The target is a helix-turn-helix type 11 domain-containing protein from an archaeon.

Target sequence: MSIQEKIKDILMQHIGKDNAIPSVEIANQLGIDAGSSKVTIRRKIKKTMIEYELPFASTNKGYYLKTIRF

Starting nanobody, numbered sequentially along the chain: QVQLQESGGGLVQAGGSLRLSCTASGRTSRINLMGWFRQAPGKDREFVAAIVTKLGISDNAGSVKGRFTISRDNAKNTVYLQMNSLKPEDTAVYYCAASRKIGVTRPEDYDYWGQGTQVTVSS

Here is the predicted structure of the unmutated complex.
């Protein structure tokens, strides 16, 4: 699986604003070194949000999938 | 680049059950929603049910709630429509469909379609 696909799968588990996941935690789940730089993980997350036709969003607390209503 | 293959249609008496299957193949990494539509003679294609494949979140049209259940087997890239308590008005061609979106119920929001399988419910 690509890094973007892995990020997509993580974000899909976090439904709704109150369940947003911080970028550092996404990096931890992927085994990516989140050491001194958060810019690389945030860039990867933003690429994922642009690449997929899914209703992702962000707050100052992290990233989430908007609540699904059919 | 995505193929959907349906199976399980046929003739059944009212009150009976059928299980439809749909397997996706090809470039499936962008498919996030799979579901079923149906079309009776002389009518428009209507939404039946869909499931967000990674999450298992699903919804059914009101006319089939409580009777039809959509489910998935992600290892097989397959979704199922379990159709119970069938009525003559359920008679239609049933189409599997897939979308890169989620939370959509209109045919124009689905990117890939199967060939259809006939379901006929006799009185």
């Amino acid at each position: 699986m690509s890094i973007q696909e892995k990020i997509k799968d993580i974000l899909m588990q976090h439904i709704g604003k109150d369940n947003a996941i911080p970028s550092v935690e996404i990096a931890n789940q992927l085994g990516i070194d989140a050491g001194s730089s958060k810019v690389t993980i945030r860039r990867k997350i933003k690429k994922t949000m642009i690449e997929y036709e899914l209703p992702f969003a962000s707050t100052n607390k992290g990233y989430y999938l908007k609540t699904i209503r059919f | 680049q995505v193929q959907l293959q349906e199976s399980g249609g046929g003739l059944v008496q009212a009150g009976g059950s059928l299980r439809l299957s749909c397997t996706a193949s090809g470039r499936t990494s962008r498919i996030n929603l799979m579901g079923w539509f149906r079309q009776a003679p002389g009518k428009d294609r209507e939404f039946v049910a869909a499931i967000v494949t990674k999450l298992g979140i699903s919804d059914n049209a009101g006319s089939v709630k409580g009777r039809f259940t959509i489910s998935r087997d992600n290892a097989k890239n397959t979704v199922y429509l379990q159709m119970n308590s069938l009525k003559p008005e359920d008679t239609a061609v049933y189409y599997c469909a897939a979308s890169r979106k989620i939370g959509v119920t209109r045919p124009e929001d689905y990117d890939y379609w199967g060939q259809g399988t006939q379901v006929t419910v006799s009185s």

Every structure and binding outcome here is computed, not measured.

## Step 1: L33Q+L55N

The binder's Leu33 (CDR1) packs against target Phe70, and its Leu55 (CDR2) against target Met12. Would L33Q+L55N be expected to raise or lower binding?

Result: Raise it, most likely, and this variant becomes the parent sequence. Gln33 keeps the Phe70 contact, while Asn55 hydrogen-bonds to Met12's backbone and packs against target Ile15. Binder Lys54 gains a backbone hydrogen bond to target Gln13, and binder Arg30 loses its bond to target Glu51's backbone. The new bonds may anchor CDR2, though neither mutation is tested alone.

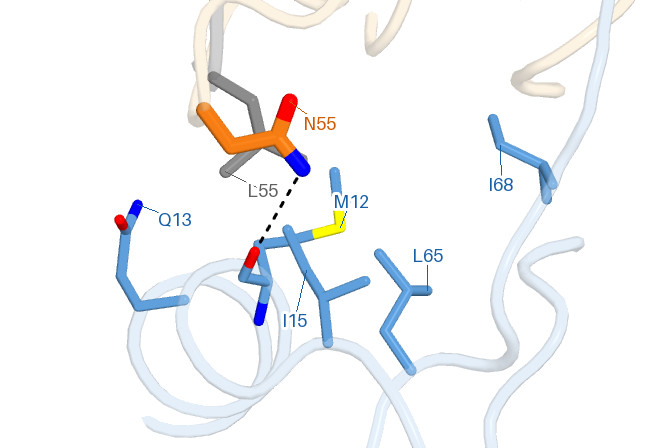
L55N, with the old side chain gray, the new one orange, and target Met12, Gln13 and Ile15 blue. Only one of the repeated predictions is pictured each time, with dashes for its possible hydrogen bonds; only those that persist from model to model count as bonds in the text.

## Step 2: D59S

Binder Asp59 (CDR2) rests against target Phe70. Would you expect D59S to help engagement?

Result: No, predicted engagement seems unaffected, so the parent sequence stays. Ser59 keeps the contact and hydrogen-bonds to Phe70's backbone, suggesting that a negative charge is dispensable here.

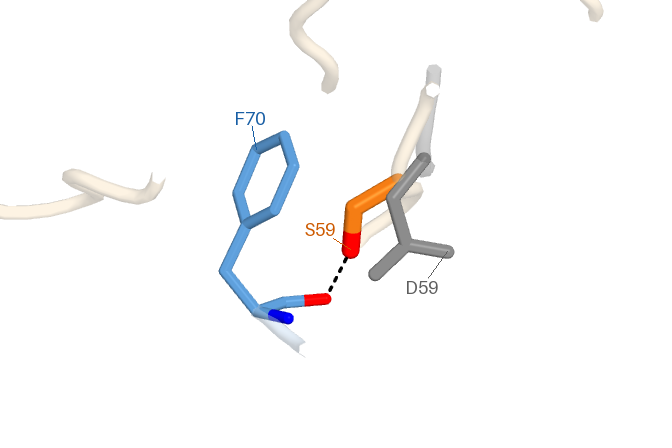
D59S beside target Phe70.

## Step 3: K101P

Binder Lys101 (CDR3) only grazes target Glu53 and Leu54. What is the net effect of K101P?

Result: A net loss in predicted binding. Pro101 makes no lasting target contact. Removing a positive charge near Glu53 may hurt, as may constraining the loop.

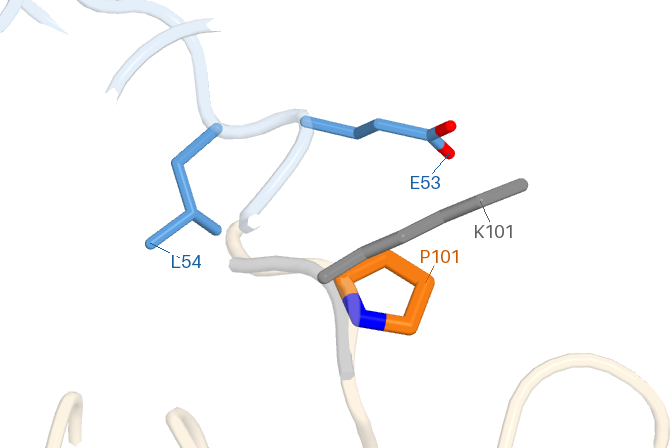
K101P near target Glu53 and Leu54.

## Step 4: N32A+K101S

Binder Asn32 (CDR1) hydrogen-bonds to target Lys8 and packs against target Leu54, which binder Lys101 brushes. Which way does N32A+K101S move binding?

Result: Sharply downward in the prediction, with no reliable placement of the binder. Alanine cannot make the side-chain bond to Lys8 and serine lacks lysine's charge, so either could contribute.

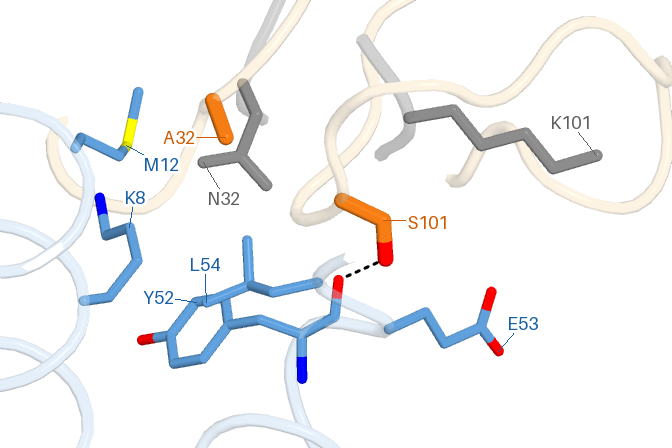
N32A+K101S with target Lys8, Glu53 and Leu54.

## Step 5: N55D+D59L

Binder Asn55 bonds to target Met12's backbone and touches target Ile15; binder Asp59 meets target Phe70. Would N55D+D59L be expected to raise or lower binding?

Result: Lower it greatly, most likely, and no credible complex emerges. Aspartate cannot donate a hydrogen bond as asparagine does, but the leucine could also be responsible.

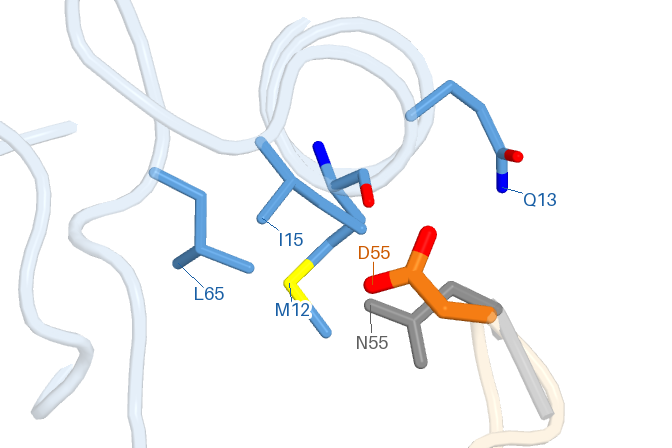
N55D laid onto the parent sequence's pose, near target Met12 and Ile15.

## Step 6: S58V

Binder Ser58 (CDR2) makes only glancing contact with target Phe70. Would you expect S58V to help engagement?

Result: No, it should hinder engagement. Val58 touches Phe70 just as lightly, so the contacts do not explain the loss.

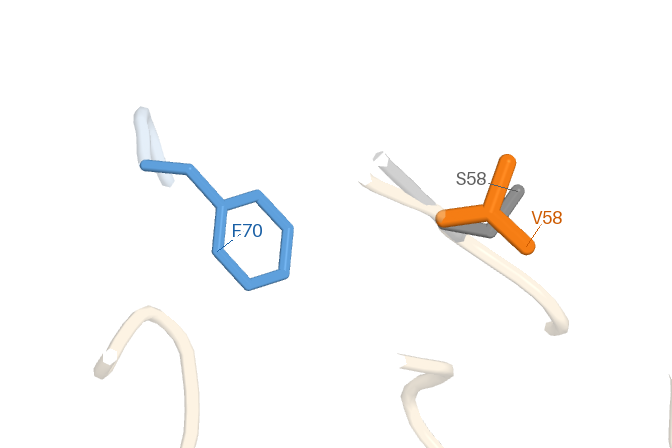
S58V near target Phe70.

## Step 7: N55Y+D59E

Binder Asn55 contacts target Met12 and Ile15, while binder Asp59 lies against target Phe70. What is the net effect of N55Y+D59E?

Result: A net loss in predicted binding. Glu59 keeps the Phe70 contact, but Tyr55 only packs against Met12, without the hydrogen bond. Binder Lys54 also loses its backbone bond to target Gln13 and its packing against target Asp9. The bulky ring may unsettle CDR2, though it is not tested alone.

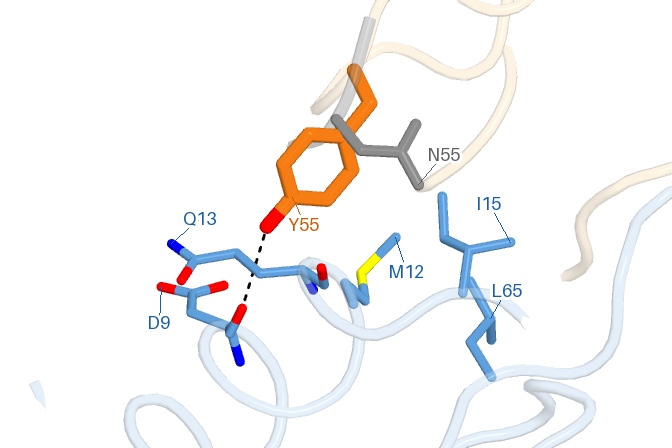
N55Y with target Asp9, Met12 and Gln13.

## Step 8: I102Q

Binder Ile102 (CDR3) nestles among target Met12, Leu54, Pro55, Leu65 and Ile68. Which way does I102Q move binding?

Result: Steeply downward in the prediction, leaving the binding position uncertain. This hydrophobic patch probably fits isoleucine closely and offers little to a polar amide.

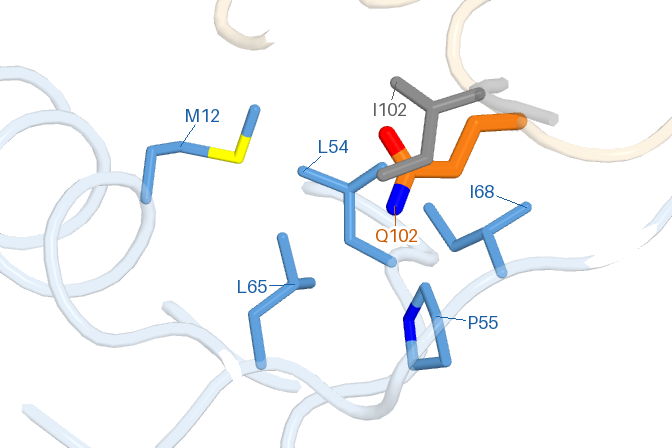
I102Q among target Met12, Leu54, Pro55, Leu65 and Ile68.

## Step 9: S29P+N55I

Binder Ser29 (CDR1) skims target Glu5, Lys8 and Tyr52, and binder Asn55 bonds to target Met12's backbone. Would S29P+N55I be expected to raise or lower binding?

Result: Neither; binding would likely stay about the same, and the parent sequence is kept. Pro29 remains peripheral, and Ile55 packs against Met12. The hydrogen bonds to Met12 and target Gln13 disappear, but binder Arg30 regains its bond to target Glu51, perhaps compensating.

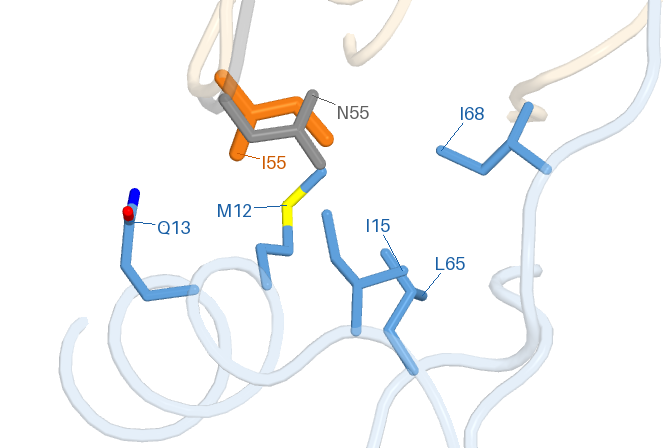
N55I with target Met12, Gln13 and Ile15.

## Step 10: K54W+G103P

Binder Lys54 (CDR2) forms a salt bridge with target Asp9, packs against target Met12 and makes a backbone bond to target Gln13. Binder Gly103 (CDR3) brushes target Ile68, Arg69 and Phe70. Would you expect K54W+G103P to help engagement?

Result: No, it should hinder engagement severely, and no convincing complex forms. Tryptophan may crowd the target's helix, or proline may distort the loop beside binder Ile102.

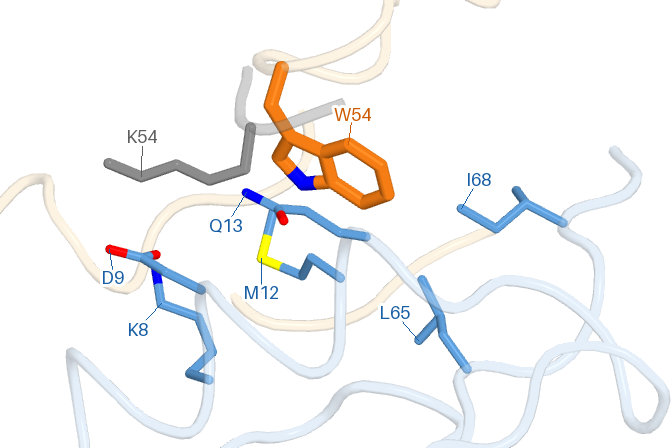
K54W with target Asp9, Met12 and Gln13.

## Step 11: T105I

Binder Thr105 (CDR3) leans on target Phe70. What is the net effect of T105I?

Result: No net effect is predicted, so the mutation is not kept. Ile105 makes the same contact, suggesting that either branched side chain serves.

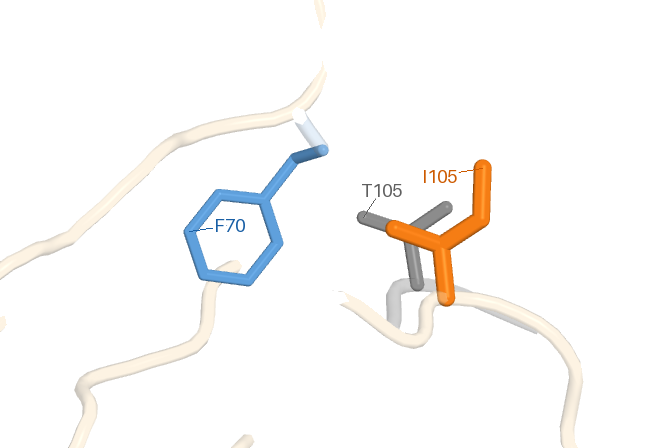
T105I beside target Phe70.

## Step 12: D59Y

Binder Asp59 packs against target Phe70. Which way does D59Y move binding?

Result: Far downward in the prediction, with no dependable placement. Aromatic rings often pack well together, but this position may lack room for one.

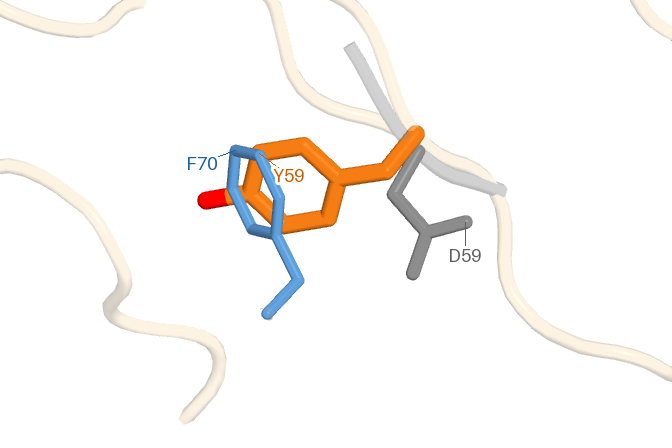
D59Y laid onto the parent sequence's pose, beside target Phe70.

## Step 13: N32S+I102L

Binder Asn32 bonds to target Lys8, and binder Ile102 sits in the hydrophobic patch around target Leu54 and Leu65. Would N32S+I102L be expected to raise or lower binding?

Result: Lower it greatly, most likely, and the modelled complex becomes unreliable. Serine may fall short of Lys8, or leucine's different branching may fit the patch poorly. The effects cannot be separated.

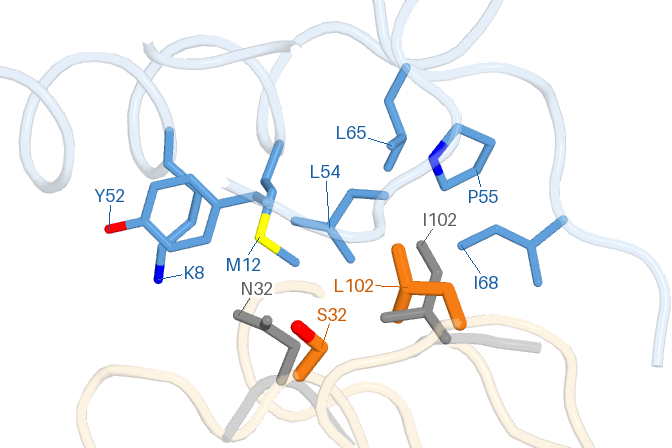
N32S+I102L with target Lys8, Leu54 and Leu65.

## Step 14: K101V

Binder Lys101 lightly touches target Glu53 and Leu54. Would you expect K101V to help engagement?

Result: No, it should hinder engagement, even though Val101 packs against Glu53. With proline also unfavorable, lysine's charge near that glutamate may matter more than close contact.

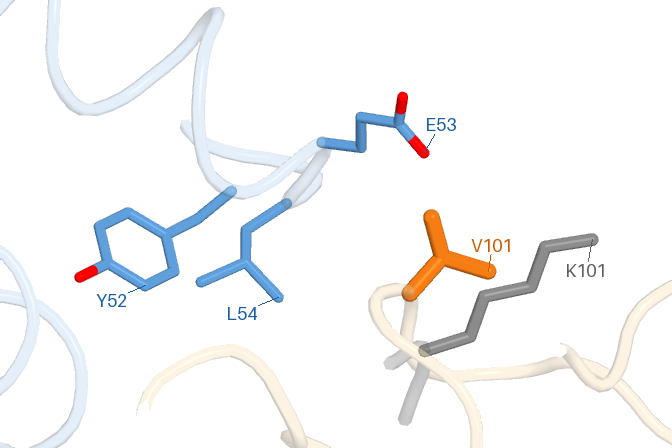
K101V near target Glu53 and Leu54.

## Step 15: K101Y+G103I

Binder Lys101 grazes target Glu53 and Leu54, and binder Gly103 grazes target Ile68, Arg69 and Phe70. What is the net effect of K101Y+G103I?

Result: A large net loss in predicted binding, without a trustworthy complex. Lost charge or added bulk on either side of binder Ile102 could be the cause.

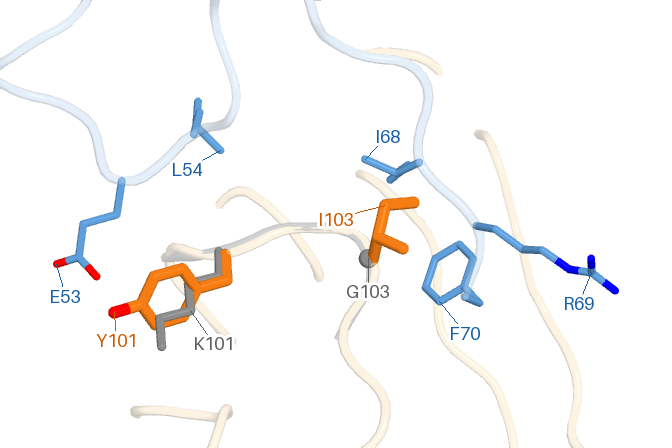
K101Y+G103I laid onto the parent sequence's pose, near target Glu53, Ile68 and Phe70.

## Step 16: N55S+D59A

Binder Asn55 engages target Met12 and Ile15, and binder Asp59 touches target Phe70. Which way does N55S+D59A move binding?

Result: Downward: predicted binding deteriorates. Ala59 still meets Phe70, but Ser55 hardly reaches Ile15, and the bonds to Met12 and target Gln13 vanish. Serine may be too short, though alanine could contribute.

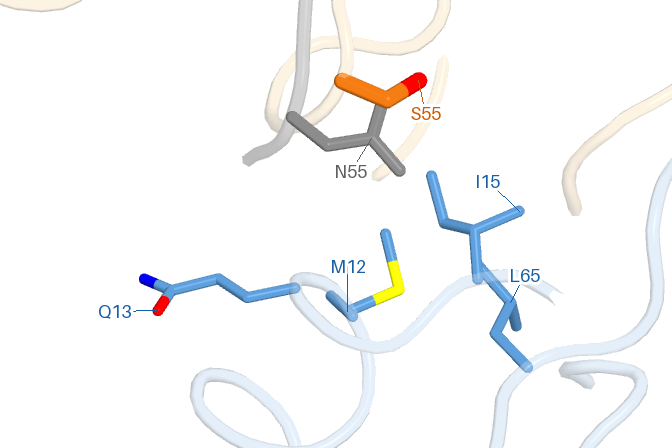
N55S with target Met12, Gln13 and Ile15.

## Step 17: N32D

Binder Asn32 hydrogen-bonds to target Lys8 and packs against target Leu54. Would N32D be expected to raise or lower binding?

Result: Raise it, most likely, and this variant becomes the parent sequence. Asp32 packs against both residues and forms a salt bridge with Lys8, while binder Lys101 settles against target Glu53. Aspartate probably preserves asparagine's fit while adding a complementary charge.

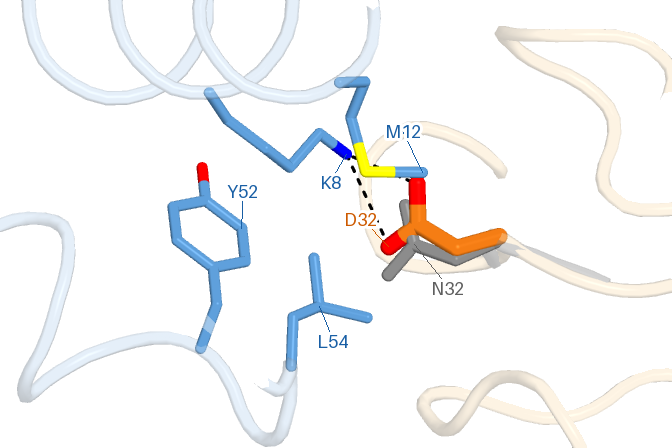
N32D with target Lys8 and Leu54.

## Step 18: K54G+D59E

Binder Lys54 pairs with target Asp9, packs against target Met12 and makes a backbone bond to target Gln13. Binder Asp59 meets target Phe70. Would you expect K54G+D59E to help engagement?

Result: Yes, it should help, and both mutations are kept. Gly54 gives up the salt bridge but retains the backbone bond, and Glu59 still meets Phe70. Binder Asp32 and Val52 now pack against Met12. Target Lys8 loses a backbone bond with binder Ser29 and its packing with Asp32, though their salt bridge remains.

Removing the lysine side chain may let the binder settle around Met12. Neither mutation is isolated, and D59E also appeared in step 7's weaker prediction.

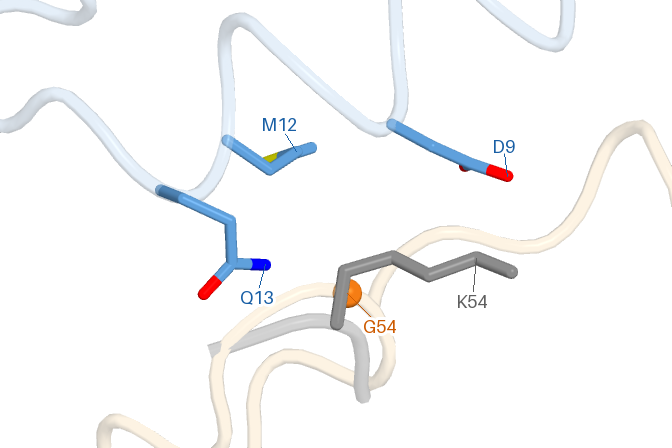
K54G with target Asp9, Met12 and Gln13.

## What the predictions favor

The best design carries N32D+L33Q+K54G+N55N's neighbor-loop changes in full as N32D+L33Q+K54G+L55N+D59E. It is predicted to bind far better than the starting nanobody, with moderate confidence in the modelled interface.

Final sequence: QVQLQESGGGLVQAGGSLRLSCTASGRTSRIDQMGWFRQAPGKDREFVAAIVTGNGISENAGSVKGRFTISRDNAKNTVYLQMNSLKPEDTAVYYCAASRKIGVTRPEDYDYWGQGTQVTVSS

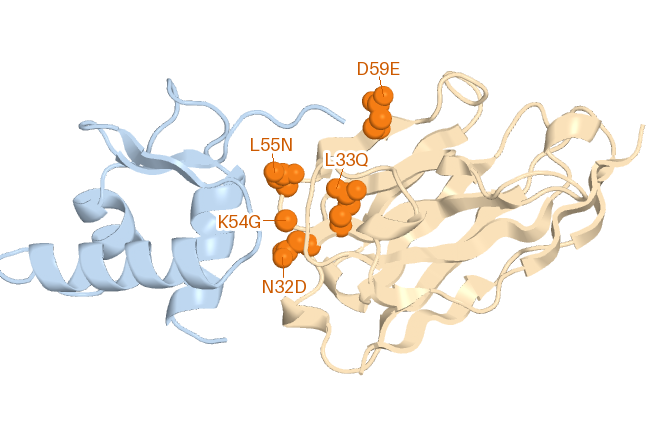
The final complex, with the target pale blue, the binder pale orange and the mutated side chains as orange spheres.

The predictions favor a hydrophobic anchor, binder Ile102, against target Leu54, Pro55, Leu65 and Ile68. Complementary charges flank it: binder Asp32 pairs with target Lys8, and binder Arg100 and Lys101 meet target Glu53.

In CDR2, they favor Gly54 and Asn55 hydrogen-bonding at target Gln13 and Met12, although isoleucine at 55 is tolerated alongside S29P. Binder Val52 adds packing against Met12, and binder Ile57 against target Ile15 and Ile68. Target Phe70 accepts aspartate, serine or, alongside K54G, glutamate at binder position 59, and threonine or isoleucine at 105.

On the binder, the predictions argue against glutamine at 102, proline or valine at 101, valine at 58 and tyrosine at 59. Paired mutations also suggest, less firmly, avoiding shorter side chains at 32, aromatic rings at 54 and 55, and replacement of Gly103.